# Designing a minibinder against grass carp interleukin-2

Our target, interleukin-2 from Ctenopharyngodon idella: MSALNWICALTLALVCSLSAQPVKRSIIAQDMFKTAFKGFKDGISAKCPKDTRLYSPDIQEDCLSSALKCTIAELKVLEVECNVTENDDFMMIYEGLNKEKWNTSSSSPRNCTCELYNQTHVKEFVENMERLVQLLYTRTQ

Our starting binder, 64 residues long: MEFQEKFYYMRQYKAGKIPDTPKIRKILREYEREKEKIRRELREIRKRAKGSRVSILELLRKLQ

Backbone model:
Amino acid sequence: MSALNWICALTLALVCSLSAQPVKRSIIAQDMFKTAFKGFKDGISAKCPKDTRLYSPDIQEDCLSSALKCTIAELKVLEVECNVTENDDFMMIYEGLNKEKWNTSSSSPRNCTCELYNQTHVKEFVENMERLVQLLYTRTQ
Amino acid sequence: MEFQEKFYYMRQYKAGKIPDTPKIRKILREYEREKEKIRRELREIRKRAKGSRVSILELLRKLQ
């Protein structure tokens, strides 16, 4: 593997990052999460089986990476249970969580098991996910 | 342009707040193309999990 290929790849990634104004893009992204969560949580319970339960990570400083991974995994379960692949708000939330480079660092990180979190109804899961996203944005800024 | 920005333009367009121009139509086509890529990814996960919640969690765990 040539060092020139690595340098070109890193340079291209840096140029793509600099071509967007970080403050304006961050504000747009955060506003779009807010918009998508508002639209998604108001109607999601009606689209899901009544017995649908999802592991809902709580916010613990040393478990943010595990909480995010668990939330993303449970979003995939939610898609299967509730058939929301045509939902633009779901798509925004799912893609945004997967592509954003979140700051989940901790001085003493733990590996928290998804199945040990409380299970909740879908509306509470979405509300808890929204709180997690809000926290992650304050850390990323 | 990131997906979140394309989502923004899609919302503005549906609300009638921006004009119907070739540039806007291109953004909306790109948005729809990216949604279809996401659907294909989720469809593959669903196929592997056979539509069961337990199977999806087991699949994700077995990606060790």
């Amino acid at each position: 593997m040539s060092a020139l290929n690595w340098i070109c790849a890193l340079t291209l990634a840096l140029v793509c990052s600099l071509s967007a104004q970080p403050v304006k893009r961050s504000i747009i992204a955060q506003d779009m999460f807010k918009t998508a969560f508002k639209g998604f949580k108001d109607g999601i319970s009606a689209k899901c089986p009544k017995d649908t339960r999802l592991y809902s990570p709580d916010i613990q400083e040393d478990c943010l990476s595990s909480a995010l991974k668990c939330t993303i995994a449970e979003l995939k379960v939610l898609e299967v249970e509730c058939n929301v692949t045509e939902n633009d708000d779901f798509m925004m939330i799912y893609e945004g969580l997967n592509k954003e480079k979140w700051n989940t660092s901790s001085s003493s990180p733990r590996n928290c098991t998804c199945e040990l979190y409380n299970q909740t109804h879908v509306k509470e899961f979405v509300e808890n996910m929204e709180r997690l996203v809000q926290l992650l944005y304050t850390r990323t800024q | 342009m990131e997906f979140q920005e394309k989502f923004y333009y899609m919302r503005q367009y549906k609300a009638g707040k921006i004009p119907d121009t070739p540039k806007i139509r291109k953004i909306l086509r790109e948005y729809e193309r990216e949604k279809e890529k996401i659907r294909r990814e989720l469809r593959e996960i669903r196929k592997r999990a056979k539509g069961s919640r337990v199977s999806i969690l087991e699949l994700l765990r077995k990606l060790q």

The site is mostly helical. The binder's first helix lies against target M32, M91 and M92, its second runs past target Y94, F90 and E79, and its third reaches target V77 and Y55. Target D88 pairs with binder K14 and K35.

Every structure and binding effect here, however believable, is computed rather than measured. We compare each mutant with the template, meaning the best design so far.

## F3->K + K35->I + R39->K

F3->K + K35->I + R39->K strongly disfavors predicted binding. In the template, F3 rests on target M91, M92 and E95, K35 pairs with target D88, and R39 holds target E86 and the T85 backbone. The mutant cannot be placed reliably. Adding charge at a greasy contact and removing a salt bridge could both hurt, but we cannot separate the three substitutions.

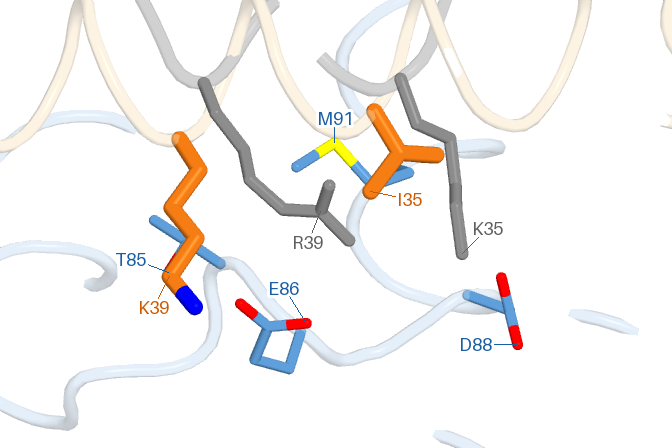
R39->K and K35->I, laid onto the template's pose near target T85, E86, D88 and M91, with old side chains gray, new ones orange and target residues blue. Each close-up shows one of several predicted models, with close polar atoms joined by dashes; only those that persist from model to model count as bonds in the text.

## F3->Y + Y8->M + E41->T

With F3->Y + Y8->M + E41->T, the modelled interaction is undermined. The binder sits differently: position 3 leaves the target's methionines for E79 and V80, while position 8 moves from target M32 to M91. Position 41 has no lasting contact either way. The rearrangement may explain the loss, though its cause is unresolved.

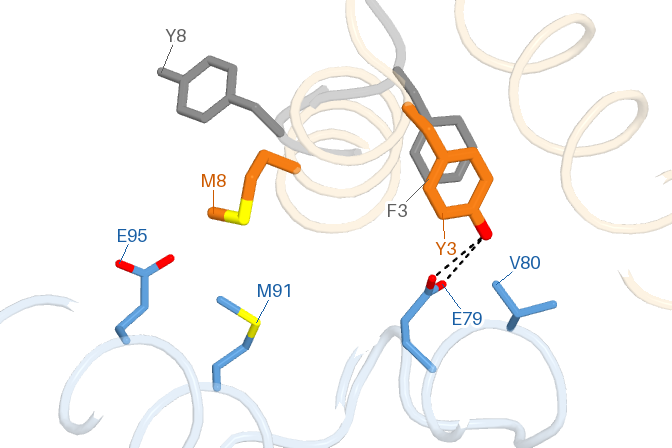
F3->Y and Y8->M near target E79, V80, M91 and E95, with the old binder laid onto the new pose.

## E2->Q + F3->L + I45->V

Against the template, E2->Q + F3->L + I45->V comes out far worse in predicted binding. No dependable pose emerges. The substitutions look mild, yet they remove the charge that pairs with target R25 and shrink the side chains against target M91, M92 and K76. Small losses may add up.

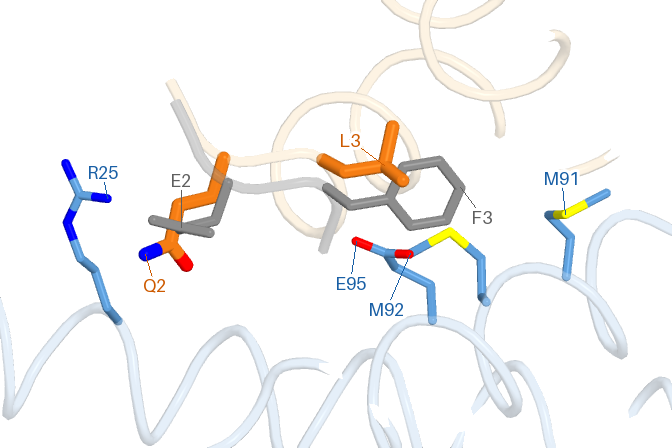
F3->L and E2->Q near target R25, M91, M92 and E95.

## L42->F

The L42->F variant shows better predicted binding. In the second helix, leucine touches target E79, F90 and Y94. Phenylalanine keeps these and adds K76 and T85, so the larger ring probably fills the space more completely. Binder E41 also gains a salt bridge to target K76, although R11 loses its bridge to target D89. This becomes our template.

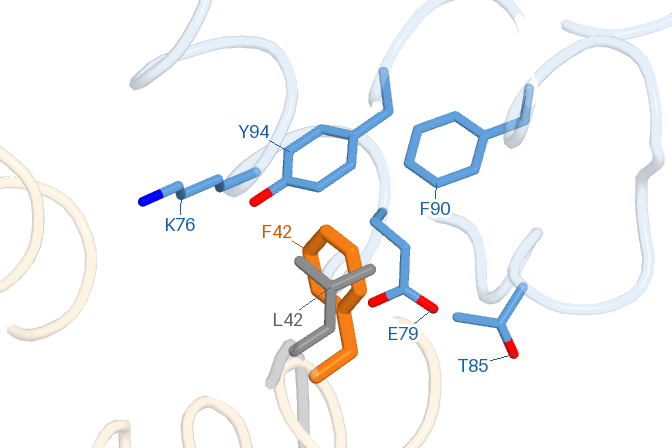
L42->F among target K76, E79, T85, F90 and Y94.

## R61->H

R61->H, in the third helix, has a neutral influence on predicted binding. Arginine's salt bridges to target E74 and E115 become hydrogen bonds, and contact with target Y55 survives. Those bridges seem replaceable, and the template stays.

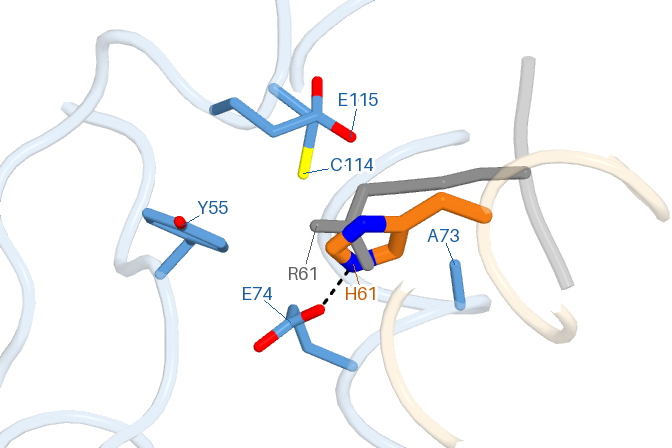
R61->H near target Y55, A73, E74, C114 and E115.

## A49->H

With A49->H, the computed interaction is undisturbed. Neither residue at this second-helix position stays in touch with the target. A new hydrogen bond from binder R46 to the target V80 backbone brings no clear benefit.

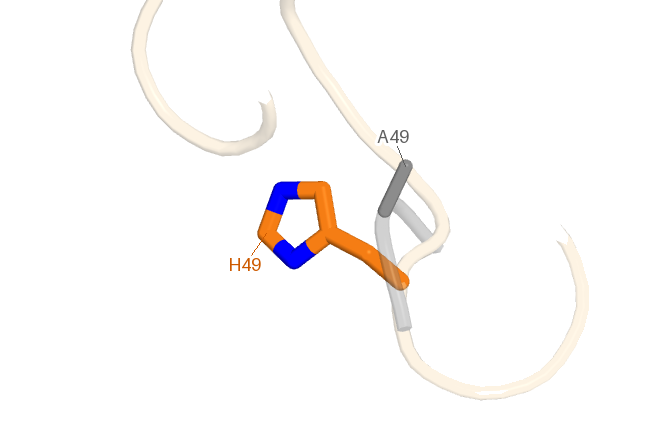
A49->H, with no target residue close enough to draw.

## L57->Q

Compared with the template, L57->Q is about equivalent in predicted binding. Glutamine keeps this third-helix position against target V77 and adds a hydrogen bond to target E74. That bond may merely repay the cost of taking polar groups out of water.

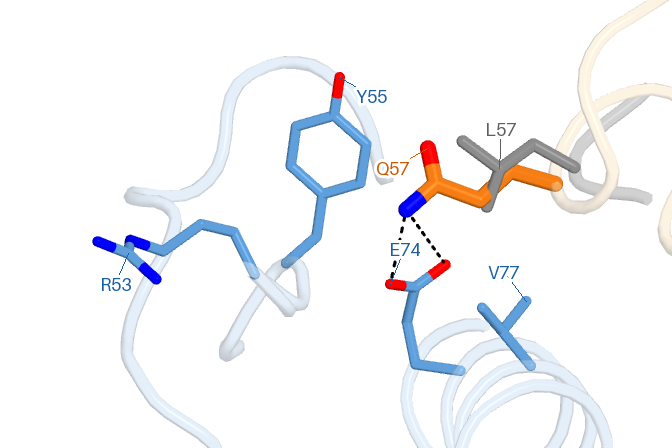
L57->Q near target R53, Y55, E74 and V77.

## R61->I

The R61->I variant shows essentially unchanged predicted binding. Isoleucine gives up both salt bridges and only grazes target C114 and E115. Taken with the histidine mutant, this suggests that position 61 contributes little overall.

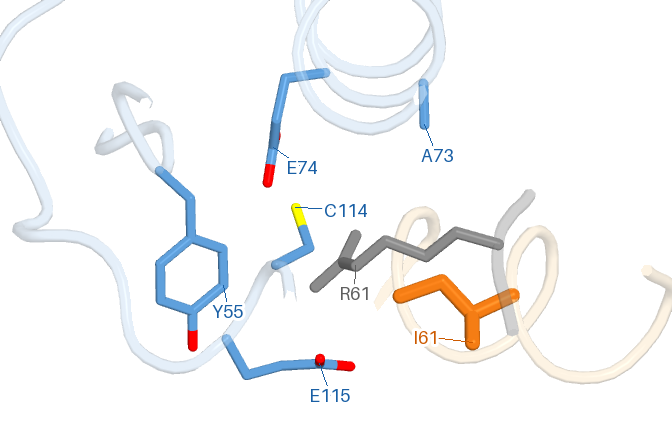
R61->I near target Y55, A73, E74, C114 and E115.

## R53->H

R53->H, in the binder's third helix, is neutral for predicted binding. The template's arginine only brushes the target's D51 to R53 loop and E81, so histidine loses little by making no regular contact. Elsewhere, the bridge from binder E41 to target K76 disappears while the third helix gains packing.

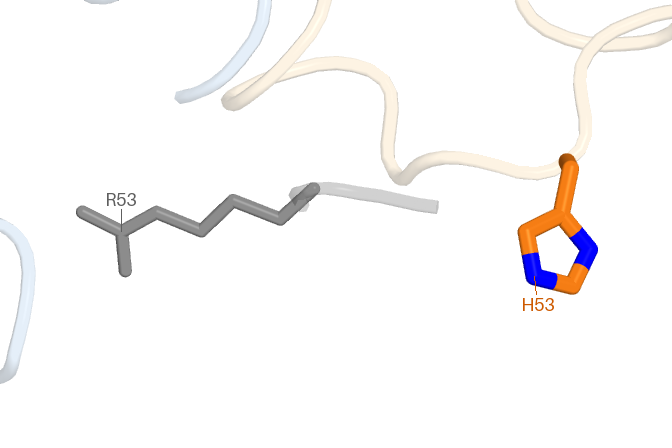
R53->H, with the old binder laid onto the new pose and no target residue close enough to draw.

## F7->Y

After F7->Y, the modelled interaction holds about steady. The first-helix ring still lies on target M32, D88 and M92, and its hydroxyl now bonds to target D89, as does binder R11. Keeping the ring's packing may matter more than these polar additions.

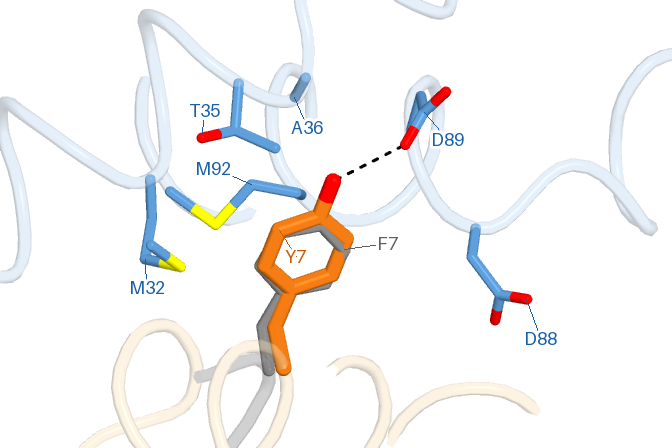
F7->Y among target M32, T35, A36, D88, D89 and M92.

## E5->Q + K35->D + R46->Y

Set beside the template, E5->Q + K35->D + R46->Y is predicted to bind far worse. Its placement is uncertain. E5 only skims the target, but K35 pairs with target D88, which aspartate would repel. Tyrosine also cannot reproduce R46's salt bridge to target E79. Losing these positive charges is a plausible cause, though neither is tested alone.

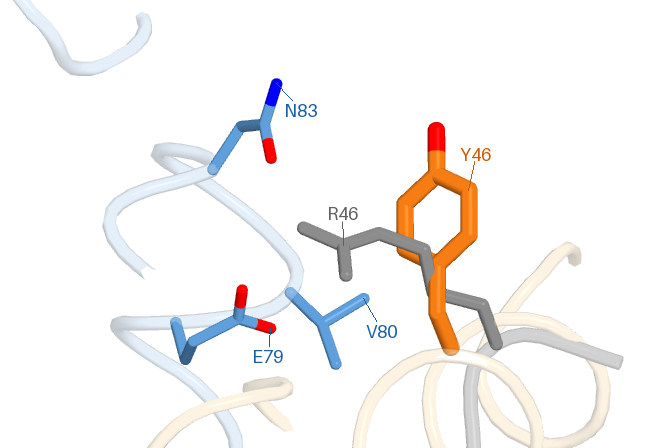
R46->Y, laid onto the template's pose near target E79, V80 and N83.

## L63->Y

The L63->Y variant shows much the same predicted binding. Near the end of the third helix, leucine scarcely reaches target E115, and tyrosine finds no lasting partner. A ring apparently gains nothing here.

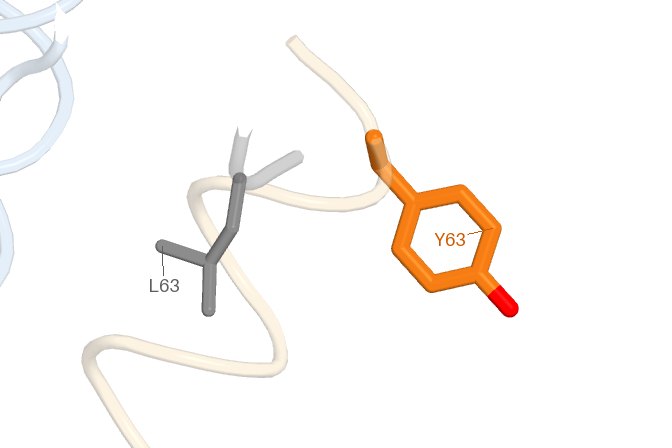
L63->Y, with the old binder laid onto the new pose and no target residue close enough to draw.

## R39->K + E41->K + I56->E

R39->K + E41->K + I56->E disfavors predicted binding. K39 keeps the salt bridge to target E86 but loses the hydrogen bond to the T85 backbone. K41 abandons target K76 and Y94, perhaps repelled by the former, and E56 leaves target V80. Any of these losses could contribute.

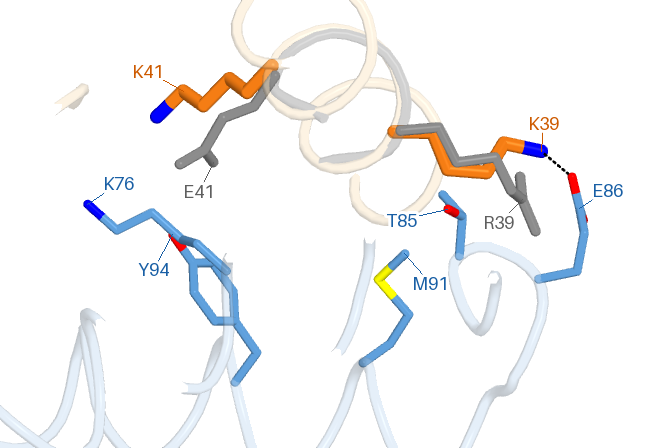
R39->K and E41->K near target K76, T85, E86, M91 and Y94.

## Q4->E

With Q4->E, the computed interaction is largely undisturbed. Glutamate, similar in size to glutamine, keeps the first helix against target A29 and M92 and adds M32. Its charge finds no partner but seems tolerated.

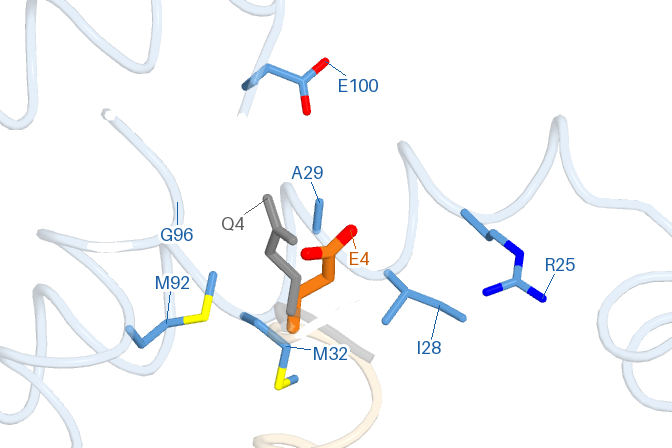
Q4->E near target I28, A29, M32 and M92.

## Q4->S + R40->E + I56->A

Relative to the template, Q4->S + R40->E + I56->A comes out better in predicted binding. Serine touches target A29 and M92 and adds M32, while position 40 stays out of contact. Alanine hardly reaches target V80, which binder L60 now covers. Smaller side chains may let the helices settle, but the contacts do not clearly explain the gain or single out one substitution. We carry all three forward.

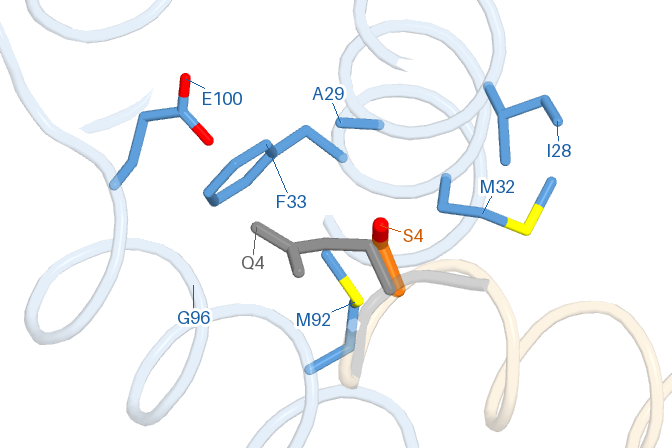
Q4->S near target I28, A29, M32, F33 and M92.

## F3->Y + L57->Y + Q64->M

The F3->Y + L57->Y + Q64->M variant shows poorer predicted binding. This time Y3 stays on target M91, M92 and E95. Y57 trades target E81 for a hydrogen bond to the target R53 backbone, which binder R61 releases. Terminal M64 loses target C114, and binder E41 loses target K76. The blame remains shared.

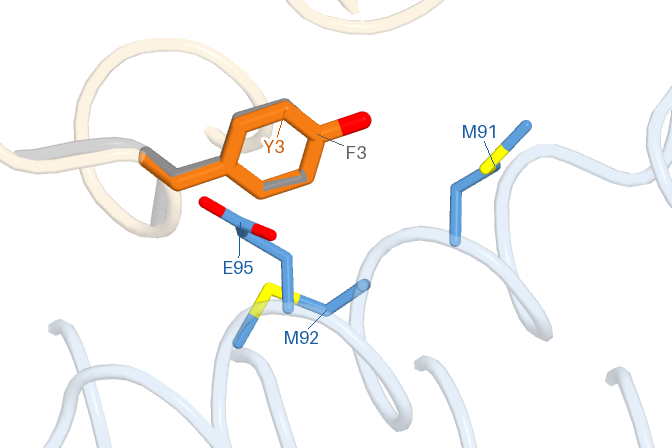
F3->Y against target M91, M92 and E95.

## F3->N + R11->K + L60->K

F3->N + R11->K + L60->K works against predicted binding. The pose shifts, and N3 keeps only target E95. K11 swaps target T35 for a salt bridge to D89, while K60 leaves target K76, V77 and V80 to pair with E74. Binder Y31 also lets go of target D88. The new bridges apparently cannot repay the lost packing.

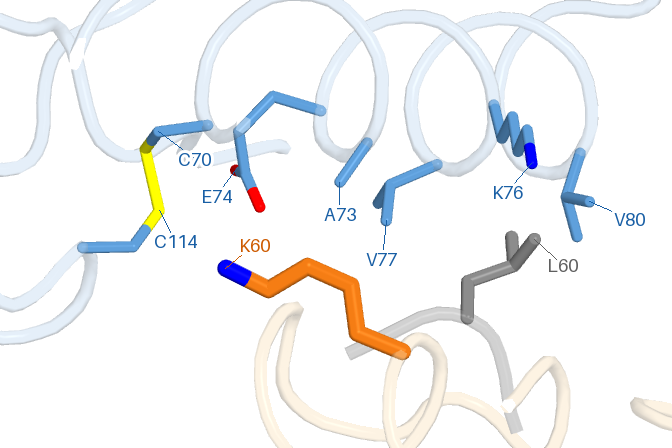
L60->K near target A73, E74, K76, V77 and V80.

## What this target wants

The best design carries L42->F + Q4->S + R40->E + I56->A: MEFSEKFYYMRQYKAGKIPDTPKIRKILREYEREKEKIREEFREIRKRAKGSRVSALELLRKLQ

Its interface is modelled with confidence, and its predicted binding is far better than the start's.

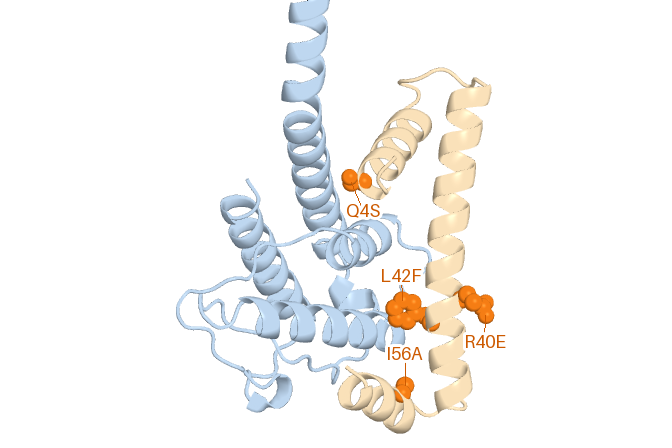
The final complex, with the target pale blue, the binder pale orange and side chains that differ from the start as orange spheres.

The predictions favor a nonpolar core. The clearest evidence is binder F42, against target F90 and Y94. Binder F3 and an aromatic ring at 7 cover the target's methionines, I38 meets target M91 and Y94, and L60 covers target V77 and V80. Every mutant replacing F3 fares worse, though always with other substitutions.

Around that core, the predictions favor complementary charges: binder K14 and K35 for target D88, R39 for target E86, R46 for target E79, and E41 for target K76. Small residues at 4 and 56 are favored as a set with E40, while binder positions 49, 53, 57, 61 and 63 tolerate the single substitutions tried.

The models argue against reversing paired charges, trading nonpolar packing for salt bridges, or expecting an extra hydrogen bond to help by itself.